Editing a minibinder against a Halorhabdus DUF2249 protein

The starting design is a 70-residue minibinder that lays its third and fourth helices, and the loop between them, against a DUF2249 domain-containing protein from Halorhabdus. All structures and outcomes here are computed predictions, so real binding may differ.

Target sequence: MPTTTLDLRDVPPPERHPKIHDAFENLESGEALQIVNDHEPKPLFYEFQAEVESFDADRYEVERRGDGEFLATLPKK

Starting binder: GAKEKITKEFLEKFKKMSPEEKIIAFLNVVPDPEDREFFIREHESGEMSMEQFAEMATRIIEKEVKKLNQ

Structure prediction before any mutation:
Amino acid sequence: MPTTTLDLRDVPPPERHPKIHDAFENLESGEALQIVNDHEPKPLFYEFQAEVESFDADRYEVERRGDGEFLATLPKK
Amino acid sequence: GAKEKITKEFLEKFKKMSPEEKIIAFLNVVPDPEDREFFIREHESGEMSMEQFAEMATRIIEKEVKKLNQ
């Protein structure tokens, strides 16, 4: 699954959600967006389930990689 | 049943609320306290403005109402 990575830890907080949506919108079908964050992005999951029809929620994954590093994978249908 | 159930009537009232009122009402219908904390934390950190949070909450509630297929 071709995957694009977006590291949010360097992004100012107010810009994070819009940047995620822009990056996801630019994906082709069958690709995925992987975000790197310093916390578990639970509001993002709720938001994508509700707002983004092309989001493949059944294949959403979160990996905790130790202190302050969470990887969330958002596949596009 | 819980007093904060998501219904078509609730959604109609919810849409008329101010952004601040929407956030409060939304948090009351999120059943998992841990998930409520995640929402609050992102708002307090500036990741979601009051208006962005209220808009997202509206979309989530609309999705839940559609699941009722009513």

The binder's third helix covers the target's His39 and the helix bearing Lys42, Pro43 and Tyr46. Its loop reaches the target's Pro13, Arg16 and His17, while its fourth helix lies along target residues Tyr46 through Glu51. Each variant makes one edit to the parent, the best binder so far.

The first edit is Phe39 to Met, in the third helix, where the ring rests on the target's Pro43 and Tyr46. The modelled interaction gets much weaker, and no reliable pose emerges. A flexible chain is probably a poor substitute for a broad, flat ring.

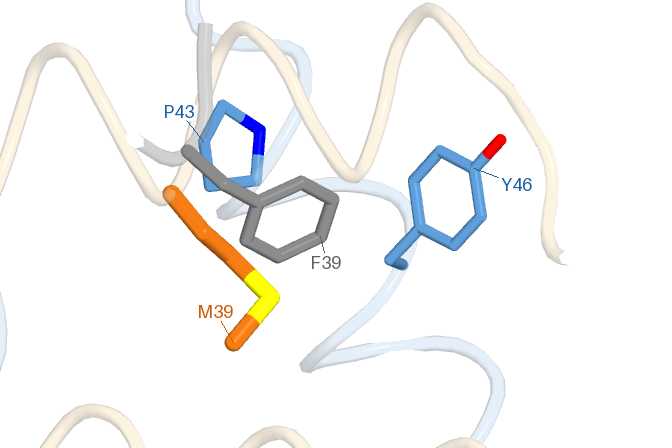
Phe39 to Met laid onto the parent's pose, with the old side chain gray, the new one orange, and target Pro43 and Tyr46 blue. Here and below, any dashes link polar atoms that lie close in one sampled model; the text follows the consensus of the predictions, so the two can differ.

Ser45 to Val alters a third-helix residue that grazes the target's Pro13. Predicted binding is essentially unchanged. Valine makes the same glancing contact, and nearby gains and losses may cancel out. The parent stays.

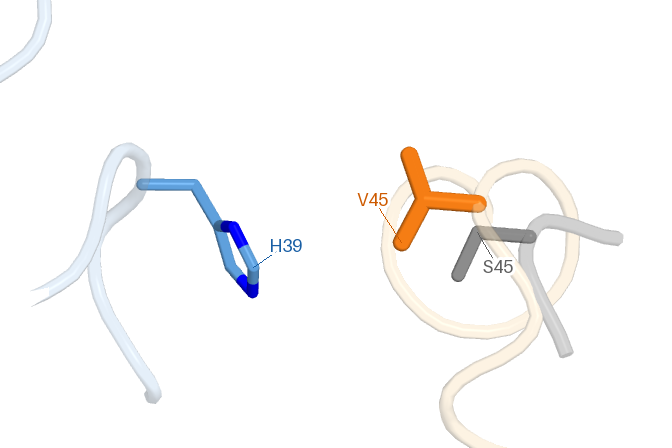
Ser45 to Val, shown with target His39.

In the fourth helix, Ile60 to Val shortens a side chain lying against the target's Tyr46 and Ala50. The modelled interaction gets stronger, and this variant becomes the parent. Valine keeps both contacts, while binder Met48 now reaches target Pro43. The smaller residue may let the surfaces settle together differently.

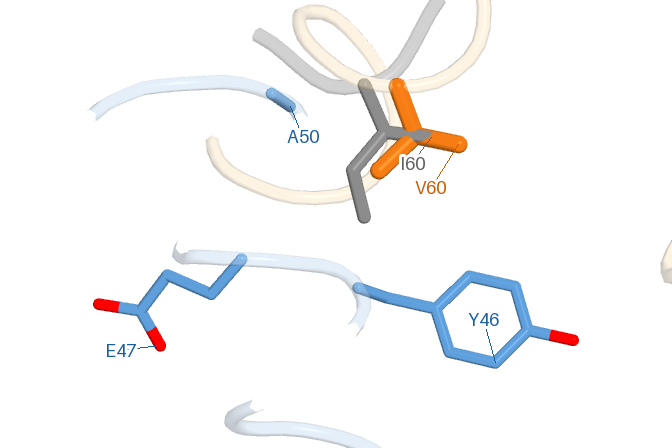
Ile60 to Val beside target Tyr46, Glu47 and Ala50.

Phe39 to Trp enlarges the ring that meets the target's Pro43 and Tyr46. By the model, this variant is far less likely to bind. It cannot be placed with confidence, which suggests that the ring's size matters as well as its aromatic character.

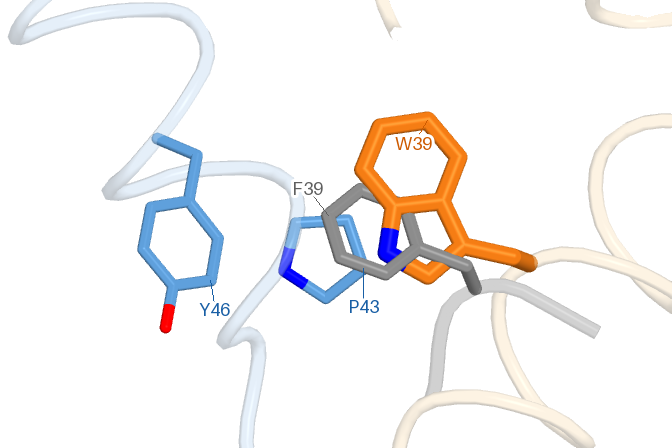
Phe39 to Trp with target Pro43 and Tyr46.

Gly46 to Leu adds a side chain in the binder's loop, where glycine only brushes the target's Pro13 and Pro14. The modelled interaction weakens sharply, leaving no dependable pose. The loop may need glycine's small size or its unusual backbone angles.

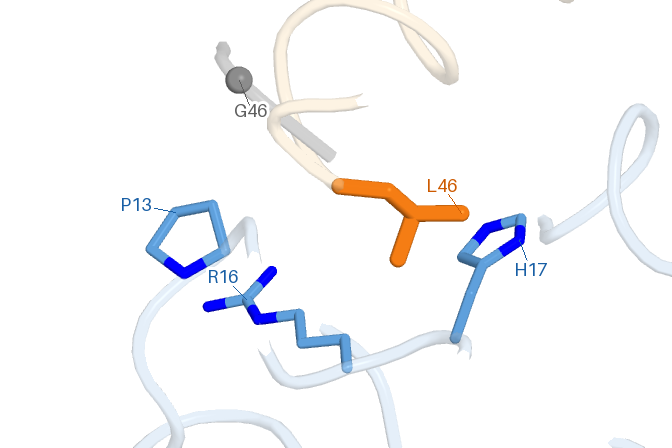
Gly46 to Leu laid onto the parent's pose, near target Pro13, Arg16 and His17.

Phe38 to Asn puts a small polar group in the third helix, replacing a ring that touches the target's Glu40, Lys42 and Pro43. The variant is about as likely to bind, by the model, and is not kept. Asparagine retains only Pro43, so the ring's other contacts apparently bring little net benefit.

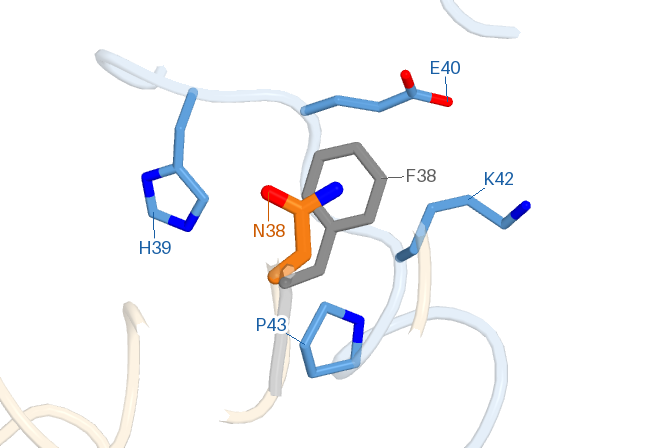
Phe38 to Asn among target His39, Glu40, Lys42 and Pro43.

Phe38 to Leu replaces that same ring, against target Glu40, Lys42 and Pro43, with a branched hydrocarbon. The modelled interaction gets much stronger, and the edit is carried forward. Leucine fits against the target's His39, Lys42 and Pro43, and binder Arg41 gains a hydrogen bond to the backbone of target Asp38. Leucine plausibly fits better than phenylalanine while supplying nonpolar surface that asparagine lacks.

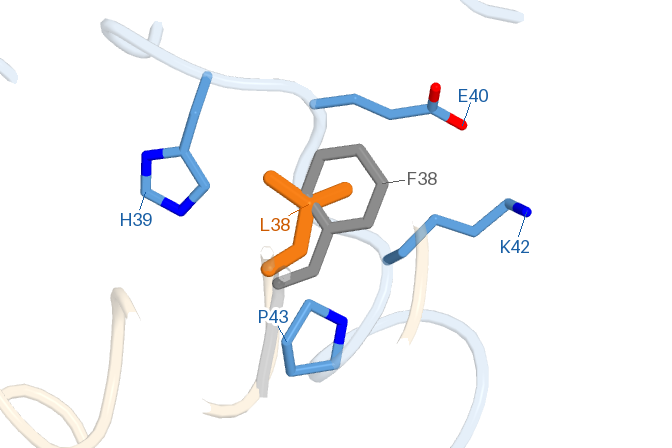
Phe38 to Leu among target His39, Glu40, Lys42 and Pro43.

Met48 to Leu changes a loop residue resting on the target's His17 and Pro43. The modelled interaction holds about level, so the parent stays. Leucine only skims those residues, suggesting that close packing here is not essential.

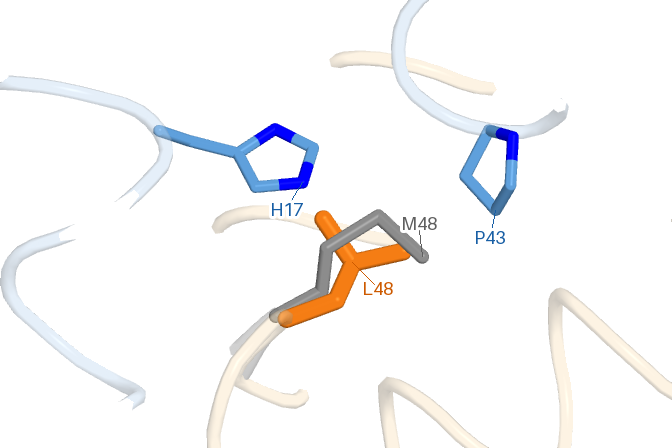
Met48 to Leu with target His17 and Pro43.

In the second helix, Phe26 to Asn replaces a ring that scarcely reaches the target's Tyr46. Binding becomes far less likely, by the model. Asparagine makes no lasting target contact, and binder Arg41, Met48 and Val60 all lose interactions. Such scattered losses suggest that Phe26 supports the binder's fold behind the interface.

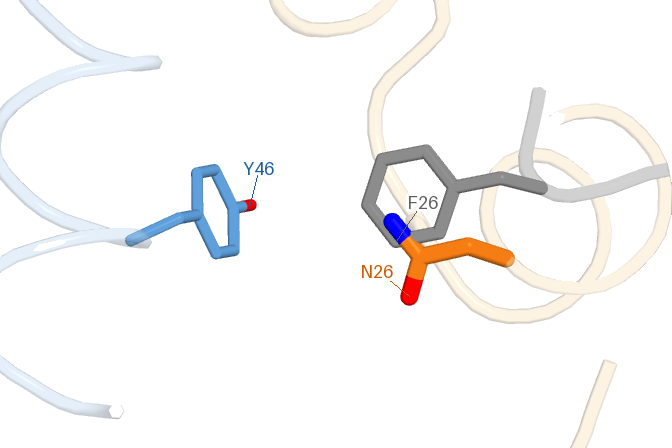
Phe26 to Asn, shown with target Tyr46.

Arg41 to Asp reverses a charge in the third helix. The arginine leans on target His39 and forms both a salt bridge and a backbone hydrogen bond with target Asp38. The modelled interaction gets weaker. Aspartate finds no steady partner, probably because it is short and repelled by Asp38.

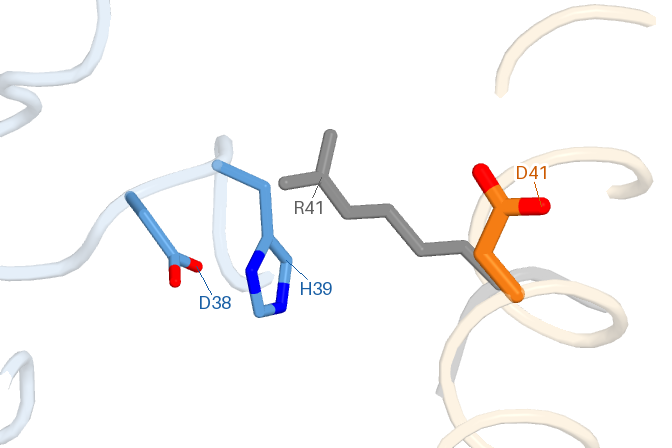
Arg41 to Asp near target Asp38 and His39.

Phe39 to Leu offers the target's Pro43 and Tyr46 a branched chain in place of the ring they touch. The model makes this variant much less likely to bind. Leucine still reaches both, although binder Leu38 loses target Pro43. Together with methionine and tryptophan, this points to a need for phenylalanine's particular shape.

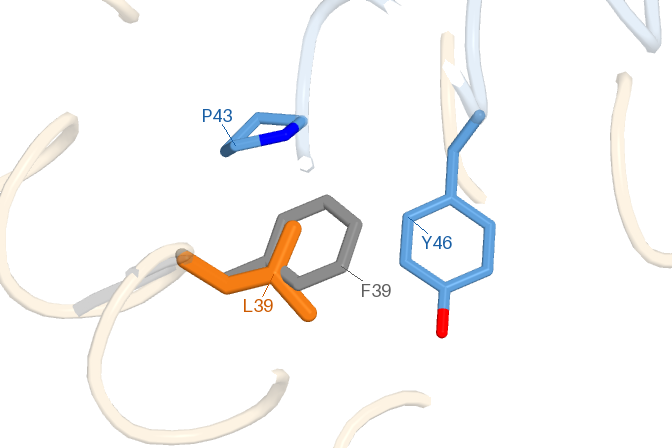
Phe39 to Leu with target Pro43 and Tyr46.

Glu42 to Pro changes a third-helix residue that hydrogen-bonds to the target's His17 and His39 and lies against His39 and Pro43. The modelled interaction gets far weaker, with no convincing pose. Proline cannot make those hydrogen bonds and probably distorts the helix too.

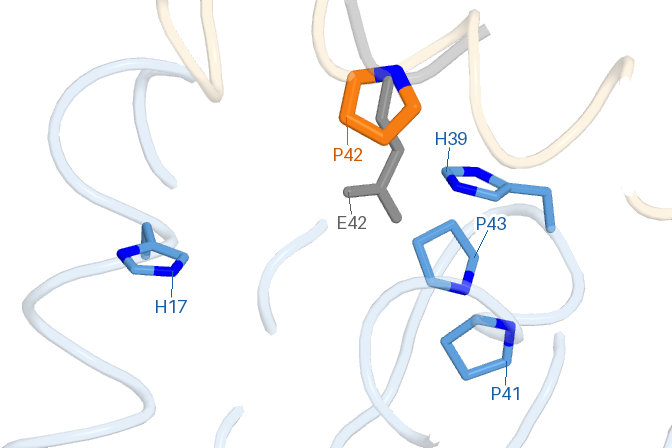
Glu42 to Pro with target His17, His39, Pro41 and Pro43.

Glu42 to Gln keeps the shape but removes the charge of the group linking target His17 and His39. The variant is much less likely to bind, by the model. Glutamine touches target His17 and Pro43 without the hydrogen bonds, and binder Arg41 loses its hold on target Asp38 and His39. The histidines seem to need a carboxylate, whose oxygens can both accept hydrogen bonds.

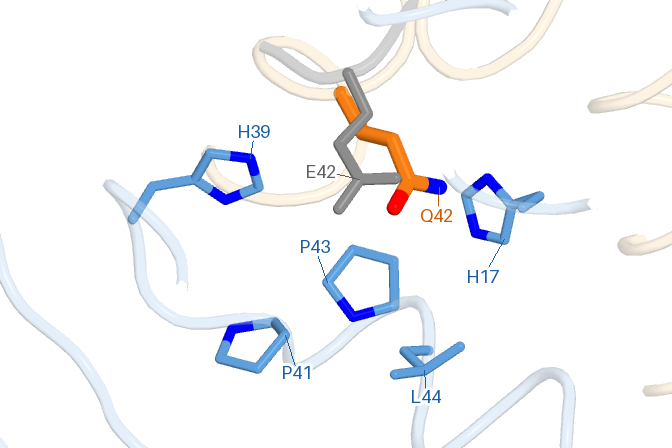
Glu42 to Gln with target His17, His39, Pro41, Pro43 and Leu44.

Gly46 to Phe places a ring at the loop position that lightly touches target Pro13 and Pro14. A much weaker modelled interaction results. The ring meets the target's Leu8, Arg16, His17 and Ile20, but binder Asp35 loses target Tyr46, and binder Glu42 loses its hydrogen bond to target His17. Making room for the ring appears to pull the binder out of position.

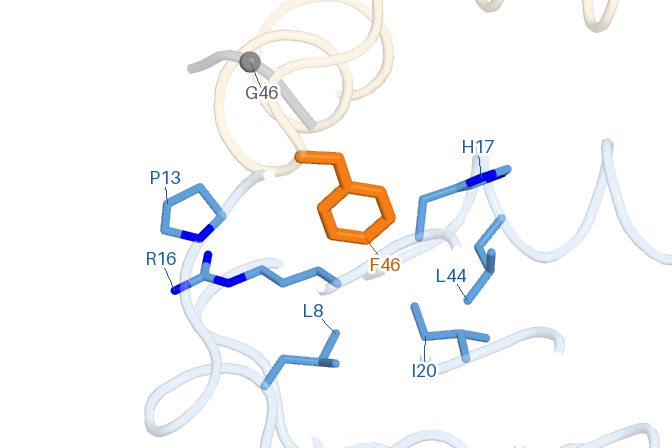
Gly46 to Phe, with the parent laid onto the new pose, near target Leu8, Arg16, His17 and Ile20.

Gln52 to Tyr changes a fourth-helix residue that has no consistent target contact. The modelled interaction gets stronger, making this the new parent. Tyrosine lies against the target's His17 and Glu47 and hydrogen-bonds to that glutamate. It likely extends the interface without disturbing the existing contacts.

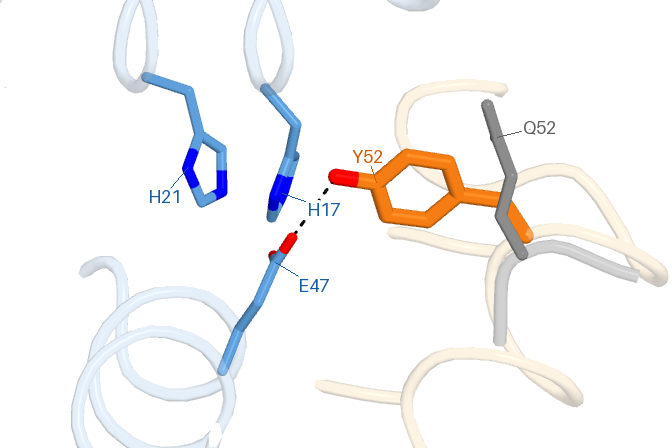
Gln52 to Tyr with target His17, His21 and Glu47.

Glu42 to Arg puts a long, positive side chain where glutamate bonds to target His17 and His39. By the model, binding is far less likely, and no trustworthy pose is found. Arginine donates hydrogen bonds, whereas this site appears to want a charged acceptor.

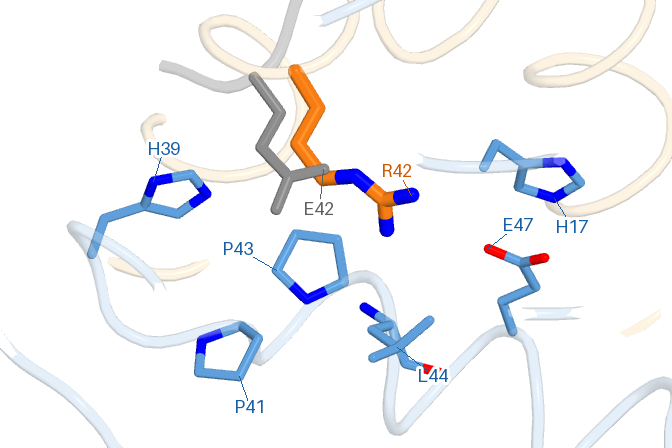
Glu42 to Arg with target His17, His39, Pro43 and Glu47.

Arg41 to His shortens the residue that pairs with target Asp38 and rests on target His39. Predicted binding barely moves, and the parent keeps arginine. Histidine retains only the His39 contact. The salt bridge therefore seems dispensable, and aspartate's earlier cost may reflect repulsion or lost packing.

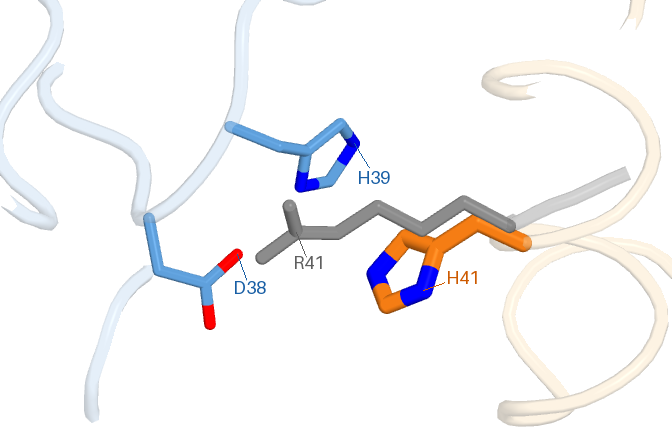
Arg41 to His near target Asp38 and His39.

The best design combines Ile60 to Val, Phe38 to Leu and Gln52 to Tyr. By the model, it is far more likely to bind than the starting design, and its interface is predicted with confidence.

Final binder: GAKEKITKEFLEKFKKMSPEEKIIAFLNVVPDPEDRELFIREHESGEMSMEYFAEMATRVIEKEVKKLNQ

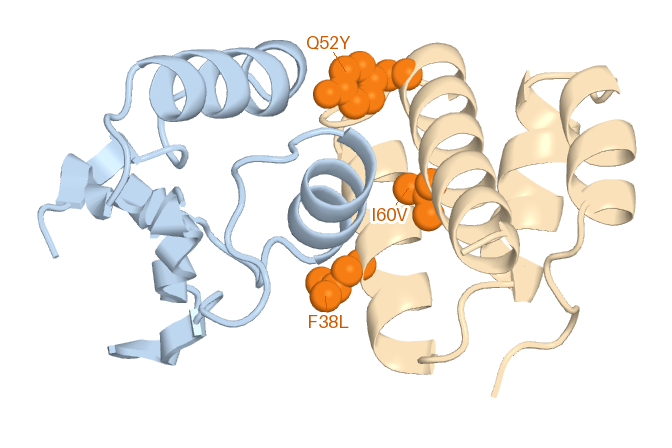
The final complex, with the target pale blue, the binder pale orange, and side chains that differ from the start as orange spheres.

The predictions favor a binder built around Phe39, against the target's Pro43 and Tyr46, and Glu42, between the target's His17 and His39. Around these they prefer modest nonpolar side chains, leucine at binder position 38 and valine at 60, and a tyrosine at 52 that reaches target His17 and Glu47. Binder position 41 can use arginine or histidine to cover target His39, while positions 45 and 48 tolerate the edits tried. Binder Asp35, Glu47, Arg59 and Lys63 form salt bridges in the final model, though no variant tests their worth.

The predictions argue against replacing the binder's Phe39 or Glu42, even with similar residues, placing an acid beside target Asp38, or adding bulk at binder Gly46. They also favor keeping binder Phe26, which hardly meets the target but seems to hold in place the residues that do.